# Shaping a nanobody against ribosomal protein bL17

The target is bL17, a protein of the large subunit of the bacterial ribosome.

Target sequence: MRHLVDHRKLGRTTPQRQALLKGLAVSLIRHGRIQTTLPKAKELKRLADKLVTWGKAGTLSARRAARRFINDRDVLTKLFKELAPRFASRNGGYTRLLKLNFRYGDQAPLAFVEYLDNPVVPIKKKTPKKSK

Starting nanobody: QVQLQESGGGLVQAGGSLRLSCAASGRLSDSYYVGWFRQAPGKEREFVAAIRWSSGYTNYADSVKGRFTISRDNAKNTVYLQMNSLKPEDTAVYYCAAWDRYRIVLEDDYWGQGTQVTVSS

Predicted complex (target, then binder):
Amino acid sequence: MRHLVDHRKLGRTTPQRQALLKGLAVSLIRHGRIQTTLPKAKELKRLADKLVTWGKAGTLSARRAARRFINDRDVLTKLFKELAPRFASRNGGYTRLLKLNFRYGDQAPLAFVEYLDNPVVPIKKKTPKKSK
Amino acid sequence: QVQLQESGGGLVQAGGSLRLSCAASGRLSDSYYVGWFRQAPGKEREFVAAIRWSSGYTNYADSVKGRFTISRDNAKNTVYLQMNSLKPEDTAVYYCAAWDRYRIVLEDDYWGQGTQVTVSS
């Protein structure tokens, strides 16, 4: 529904909206969970699920399609080599949207978008932080 | 760095009450929320309630509004979730979380280990 409120399919969004969506998608793939407004989270969820579908297909055409949204080579590689294989046995619905329902002034409600295999409690071994 | 420790979970009969506690072991900035999420067996994790750390502004999921009350004790650096009129549908693992409302990337969000709440009919 909210995608249709924009009066266009995802591929017909303005350059500014597409740049925003690309940035959110890169952040989501890198970090596994992000926070944004509910309308943006809904748009991101649709894109994020489609990106995983392309990553699972693994064909040259799927990589080209994903590249339209993920211009960062390292993030694109993570999508195809790490993230998408984790969902090999699942068909669709690779992300979760958590509505937070916060309203402050005239701001839209907040929401989390996260991958389903992202642990609720971060379980980290004793490794150097930010070795990258 | 902040660590969150939940307590107060357990078994309670329908219609009963339970209070969850979430103790924060560090300094949270003005922009942080502290809140509760829950996950029932076979269901997706969902938001329950949150309180803005500095101001005390609260928000609730529709399913718990009027029955649950979130509060904080500044002296004890602790957030409480008072759960009244409990129903079997409230059975879940309850997680405390703290996160910055202004950050898109949640690198510094904090989560507790979870506490089981079981409501028997």

The site on the target spans strands carrying Arg33, Ile34, Gln35, Arg96, Leu98 and Phe112, a helix with Leu24 and His31, and loop residues including Leu100, Phe102 and Tyr104. The nanobody meets it mainly with CDR3 and its framework. Numbering runs sequentially along each chain, not by an antibody scheme.

Nothing here was measured: every structure and every effect on binding is a model's prediction.

## 1. R52N/D100Y/V105A

What does R52N/D100Y/V105A do to the starting design? The modelled interaction gets much weaker, and the nanobody cannot be placed reliably. In CDR3, its Val105 rested on target His31 and its Asp100 backbone bonded to target Gln35; Arg52 in CDR2 had no lasting contact. Alanine offers less packing surface and tyrosine adds bulk, but neither can be singled out. The starting design remains the current lead.

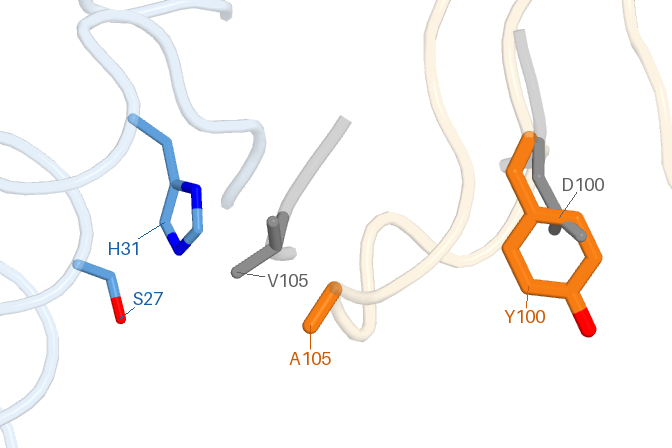
V105A and D100Y are laid onto the earlier pose near target Ser27 and His31, with old side chains gray, new ones orange and target residues blue. Only one of the repeated predictions is pictured each time, with dashes for its possible hydrogen bonds; the text follows the consensus of the predictions, so the two can differ.

## 2. Y33R/R101Q/D109E

How does Y33R/R101Q/D109E compare? It comes out ahead in the prediction and becomes the current lead. The nanobody's new Arg33, in CDR1, lies against target Phe102 as the tyrosine did, and arginine's flat, charged end suits an aromatic ring. In CDR3, Gln101 keeps the backbone bond to target Gln35 but gives up a bond to target Gln107, while Glu109 preserves the salt bridge to the target's Arg33. A few packing contacts disappear elsewhere, so the contacts do not explain the gain.

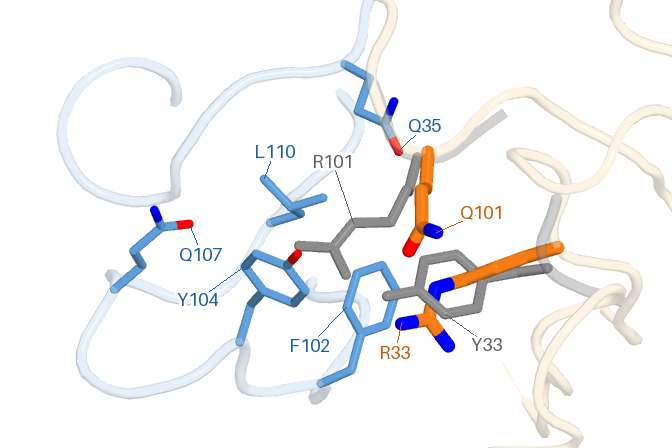
R101Q and Y33R are shown with target Gln35, Phe102, Tyr104, Gln107 and Leu110.

## 3. S31N/R52S

What follows from S31N/R52S? The design falls far behind in the prediction, with no trustworthy placement, and is dropped. The nanobody's Ser31 in CDR1 had no regular partner, and its Arg52 only grazed target Tyr104. Such thin contacts leave the loss unexplained.

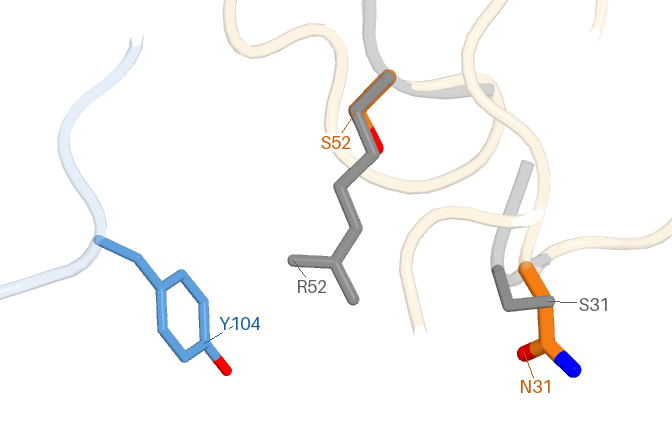
R52S and S31N are laid onto the earlier pose beside target Tyr104.

## 4. Y57S/D100R

Where does Y57S/D100R leave the design? The modelled interaction gets stronger, and both edits join the current lead. In CDR2, Tyr57 only brushed the target's Arg103, and serine makes no lasting contact. The nanobody's Arg100 bonds to target Gln35 through its backbone, as aspartate did, so the charge reversal leaves that bond intact. Nearby, its Leu106 gains packing against target Ile34, perhaps because CDR3 seats better.

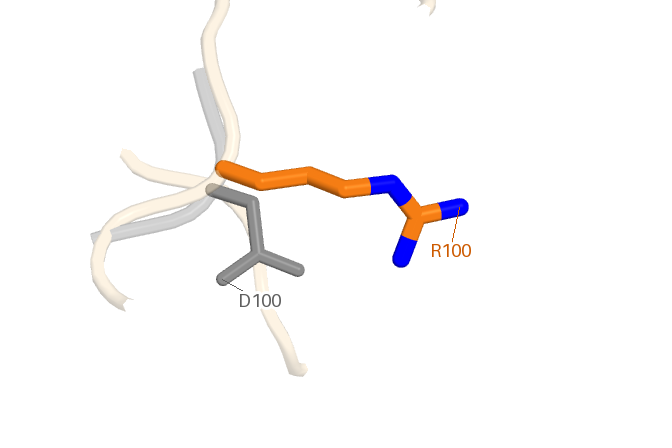
D100R is shown with no target residue close enough to be drawn.

## 5. L106I/Y110F

What is the effect of L106I/Y110F in CDR3? The modelled interaction gets weaker, so the current lead stays. The nanobody's Ile106 touches the same target residues as leucine (Arg33, Ile34, Gln35 and Phe112), and position 110 stays uninvolved. However, its Gln101 loses the bond to target Gln35, and its Tyr102 and Ile104 lose some packing. Isoleucine branches closer to the backbone, which may nudge the loop out of place.

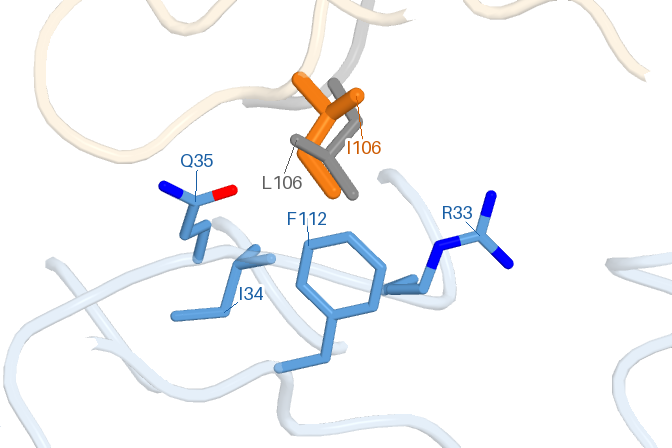
L106I is shown among target Arg33, Ile34, Gln35 and Phe112.

## 6. I104V/L106V

How does CDR3 respond to I104V/L106V? The variant comes out behind in the prediction and is set aside. The nanobody's Val104 keeps target Leu24 and the backbone pairing with Gln35 but no longer reaches Ile34. Its Val106 loses target Arg33 and Phe112, and the backbones of its Arg100 and Arg103 release target Gln35. Each valine is one carbon smaller, and together they probably underfill this greasy patch.

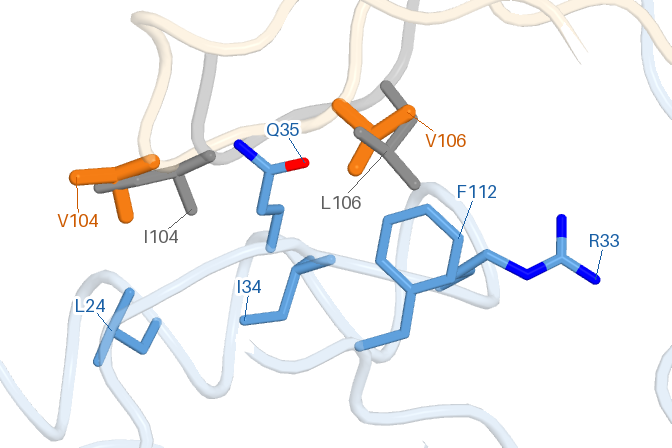
L106V and I104V are shown with target Leu24, Arg33, Ile34, Gln35 and Phe112.

## 7. R33N/E109D

What happens with R33N/E109D? The modelled interaction weakens sharply, no dependable complex emerges, and the pair is discarded. The nanobody's Arg33 had covered target Phe102, while its Glu109 both lay along the target's Arg33 and paired with its charge. Aspartate made that salt bridge in the starting design, so suspicion leans toward the small, polar asparagine.

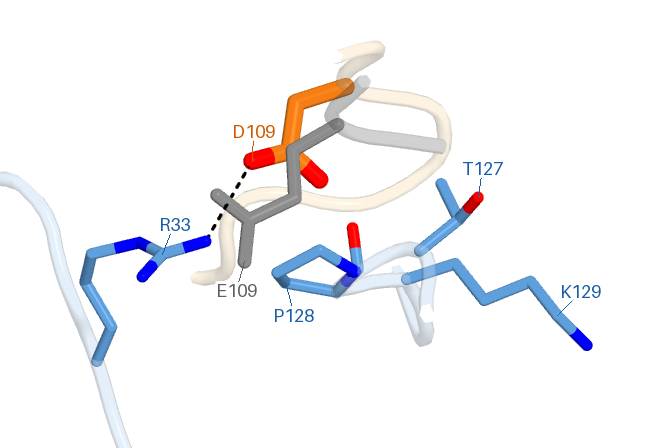
E109D is shown with target Arg33, Thr127, Pro128 and Lys129.

## 8. R100K/Q101H/Y110R

What does R100K/Q101H/Y110R change? The prediction stays about level, and the current lead is retained. The nanobody's Lys100 and His101 both keep their bonds to target Gln35, and Arg110 is as idle as the tyrosine was, though its Tyr102 slips off target Tyr104. Bonds made through the backbone need no particular side chain, which may explain the tolerance.

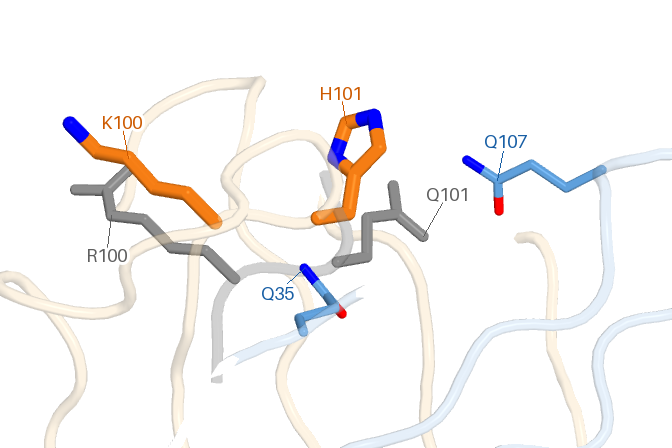
Q101H and R100K are shown with target Gln35 and Gln107.

## 9. W99Q/R103D/Y110K

How does W99Q/R103D/Y110K fare? It lands far behind in the prediction, without a credible binding position, and is not kept. The nanobody's Trp99 had bonded to target Gln35 while covering Leu100, Phe102 and Phe112. Glutamine can form hydrogen bonds but cannot replace that broad ring, making it a plausible cause. The nanobody's Arg103, whose backbone also held Gln35, reverses charge at the same time; its Tyr110 had no partner.

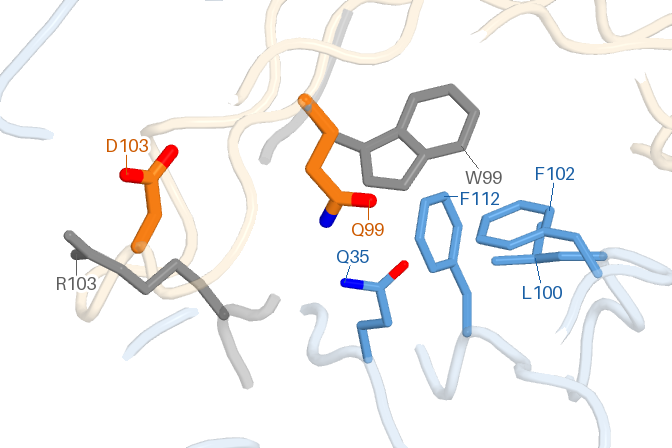
W99Q and R103D are laid onto the earlier pose with target Gln35, Leu100, Phe102 and Phe112.

## 10. W99G/L106R/D108S

What comes of W99G/L106R/D108S? The modelled interaction is far weaker, with the nanobody's position left uncertain, so the current lead holds. Glycine removes the Trp99 side chain altogether. Arginine at nanobody position 106 brings a charge to a spot lined by target Ile34 and Phe112, beside the target's positive Arg33. Either could be costly, whereas the nanobody's Asp108 had no regular contact to lose.

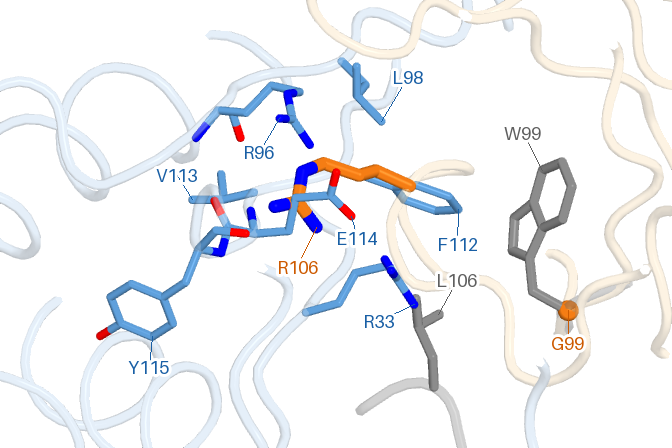
L106R and W99G are laid onto the earlier pose near target Arg33, Arg96, Leu98, Phe112 and Glu114.

## 11. R52S/E107D

What difference does R52S/E107D make? The modelled interaction gets much stronger, and this becomes the current lead. Nanobody position 52 has no lasting contact before or after, and the shorter Asp107 just grazes target His31. The new packing lies elsewhere: the nanobody's Tyr102 meets target Phe102, and its framework Gln113 meets target Pro122. The benefit may therefore be indirect, through how the loops settle. R52S also appeared in step 3, so that loss probably reflects S31N or the different background.

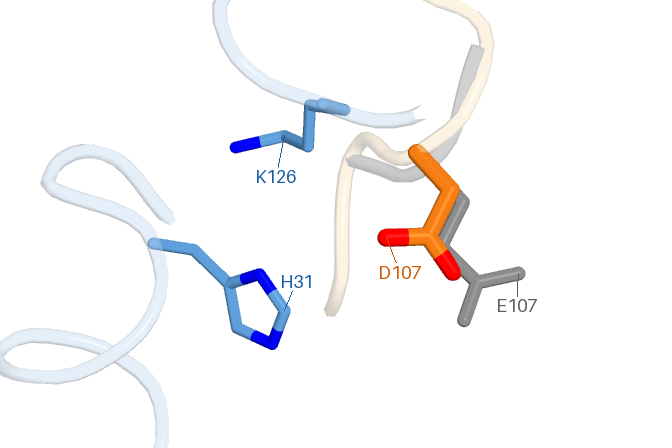
E107D is shown with target His31 and Lys126.

## 12. R33N/D107E

How does R33N/D107E affect the design? It drops far behind in the prediction and is not adopted. The nanobody's Asn33 still touches target Phe102, and its Ala50 joins in, but its Gln101 and Tyr102 both leave that ring. Glu107 loses the light touch on target His31, and the nanobody's Asn59 loses its bond to the backbone of target Leu100. Asparagine may be too short to support the cluster around Phe102, although reverting position 107 could contribute.

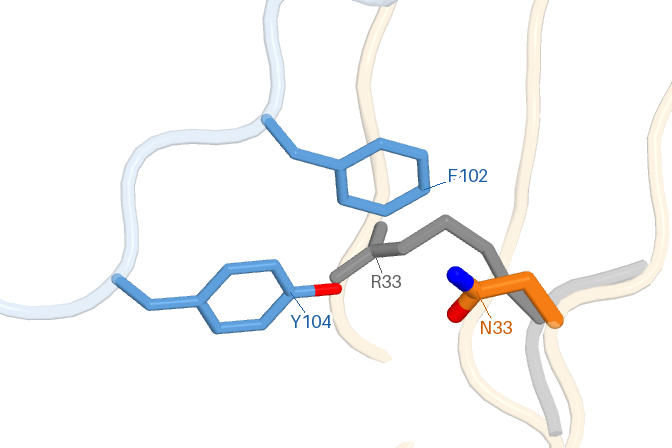
R33N is shown with target Phe102 and Tyr104.

## 13. D107Y/E109S

What results from D107Y/E109S? The modelled interaction gets much weaker, leaving the current lead in place. The nanobody shifts, with its Tyr107 against target His31 and its Ser109 against target Phe112. Serine cannot keep the salt bridge to the target's Arg33, and the bridge from framework Glu44 to target Arg96 also goes, as do bonds from the nanobody's Trp99 and Gln101 to target Gln35. The added packing appears a poor trade for these polar anchors.

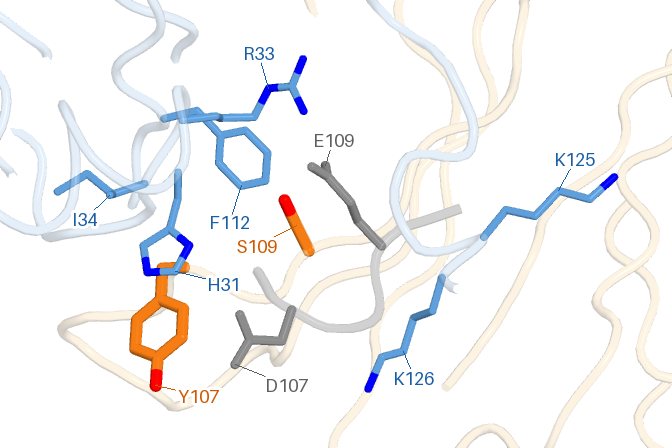
E109S and D107Y are shown with target His31, Arg33, Ile34, Phe112, Lys125 and Lys126.

## 14. Y102K/R103N

Where does Y102K/R103N land? It comes out behind in the prediction and is passed over. The nanobody's Tyr102 lay against both target Phe102 and Tyr104. Lysine keeps Tyr104 and adds a hydrogen bond to it, but loses Phe102, as does the neighboring Gln101. The nanobody's Asn103 retains the backbone bond to target Gln35, so the missing aromatic ring is the likelier cause.

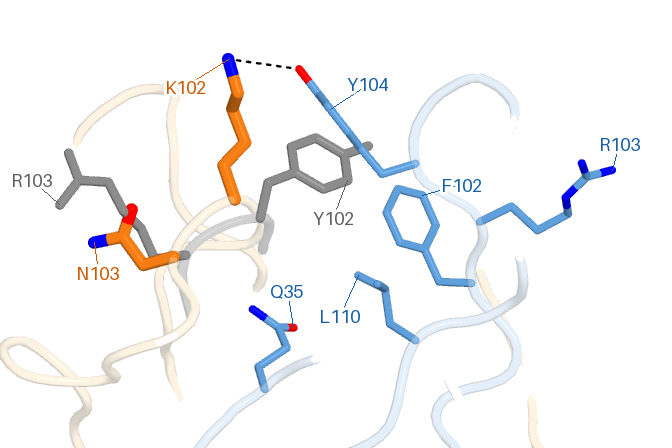
Y102K and R103N are shown with target Gln35, Phe102, Arg103, Tyr104 and Leu110.

## 15. R100D/D107E/E109D

What does R100D/D107E/E109D do? The modelled interaction gets weaker, and these returns to starting residues are not kept. The nanobody's Asp100 still bonds to target Gln35 and its Asp109 still pairs with the target's Arg33, but Glu107 leaves target His31. Its Gln101 gains a backbone bond to target Tyr104, yet both Gln101 and Tyr102 come off target Phe102. They did so in step 12 too, which hints that the shared D107E influences the loop's shape.

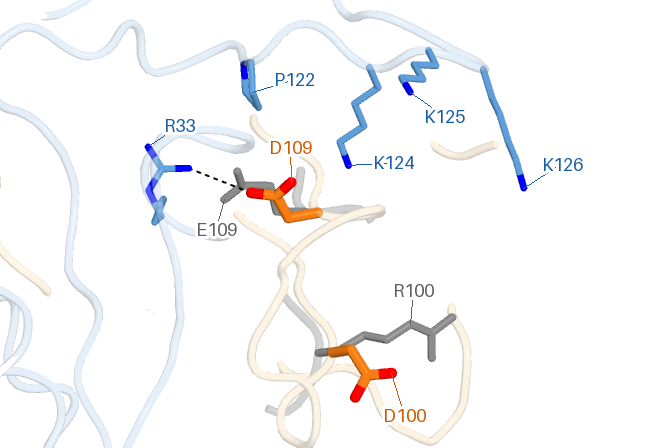
E109D and R100D are shown with target Arg33, Pro122, Lys124, Lys125 and Lys126.

## What this target wants from a binder

The best design overall comes from step 11 and carries Y33R/R52S/Y57S/D100R/R101Q/E107D/D109E. It is far ahead of the start in the prediction, with a confidently modelled interface.

Final nanobody: QVQLQESGGGLVQAGGSLRLSCAASGRLSDSYRVGWFRQAPGKEREFVAAISWSSGSTNYADSVKGRFTISRDNAKNTVYLQMNSLKPEDTAVYYCAAWRQYRIVLDDEYWGQGTQVTVSS

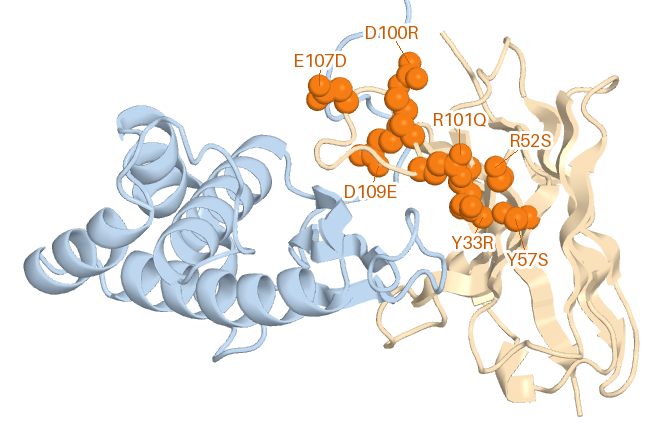
The whole final complex is shown with the target pale blue, the nanobody pale orange and side chains that differ from the start as orange spheres.

The predictions favor a CDR3 that holds target Gln35 through the Trp99 side chain and the backbone at 100, 101, 103 and 104. Side chains at nanobody positions 100 and 101 have some freedom. Hydrophobic fit seems stricter, with the nanobody's Ile104 on target Leu24 and Ile34, its Val105 on His31, and its Leu106 on Ile34 and Phe112.

Around target Phe102, the predictions favor long or aromatic side chains: the nanobody's Arg33, Gln101 and Tyr102. They also favor an acid at 109 facing the target's Arg33, the short Asp107, and serines at 52 and 57. The unedited framework contributes Phe37 and Phe47 against target Leu100, and salt bridges from Glu44 and Arg45 to target Arg96 and Glu114, respectively.

The predictions argue against replacing the nanobody's Trp99, shrinking or reshaping Leu106, putting asparagine at 33, or removing the charge at 109. Every step combined edits, so each of these single-position preferences is an inference.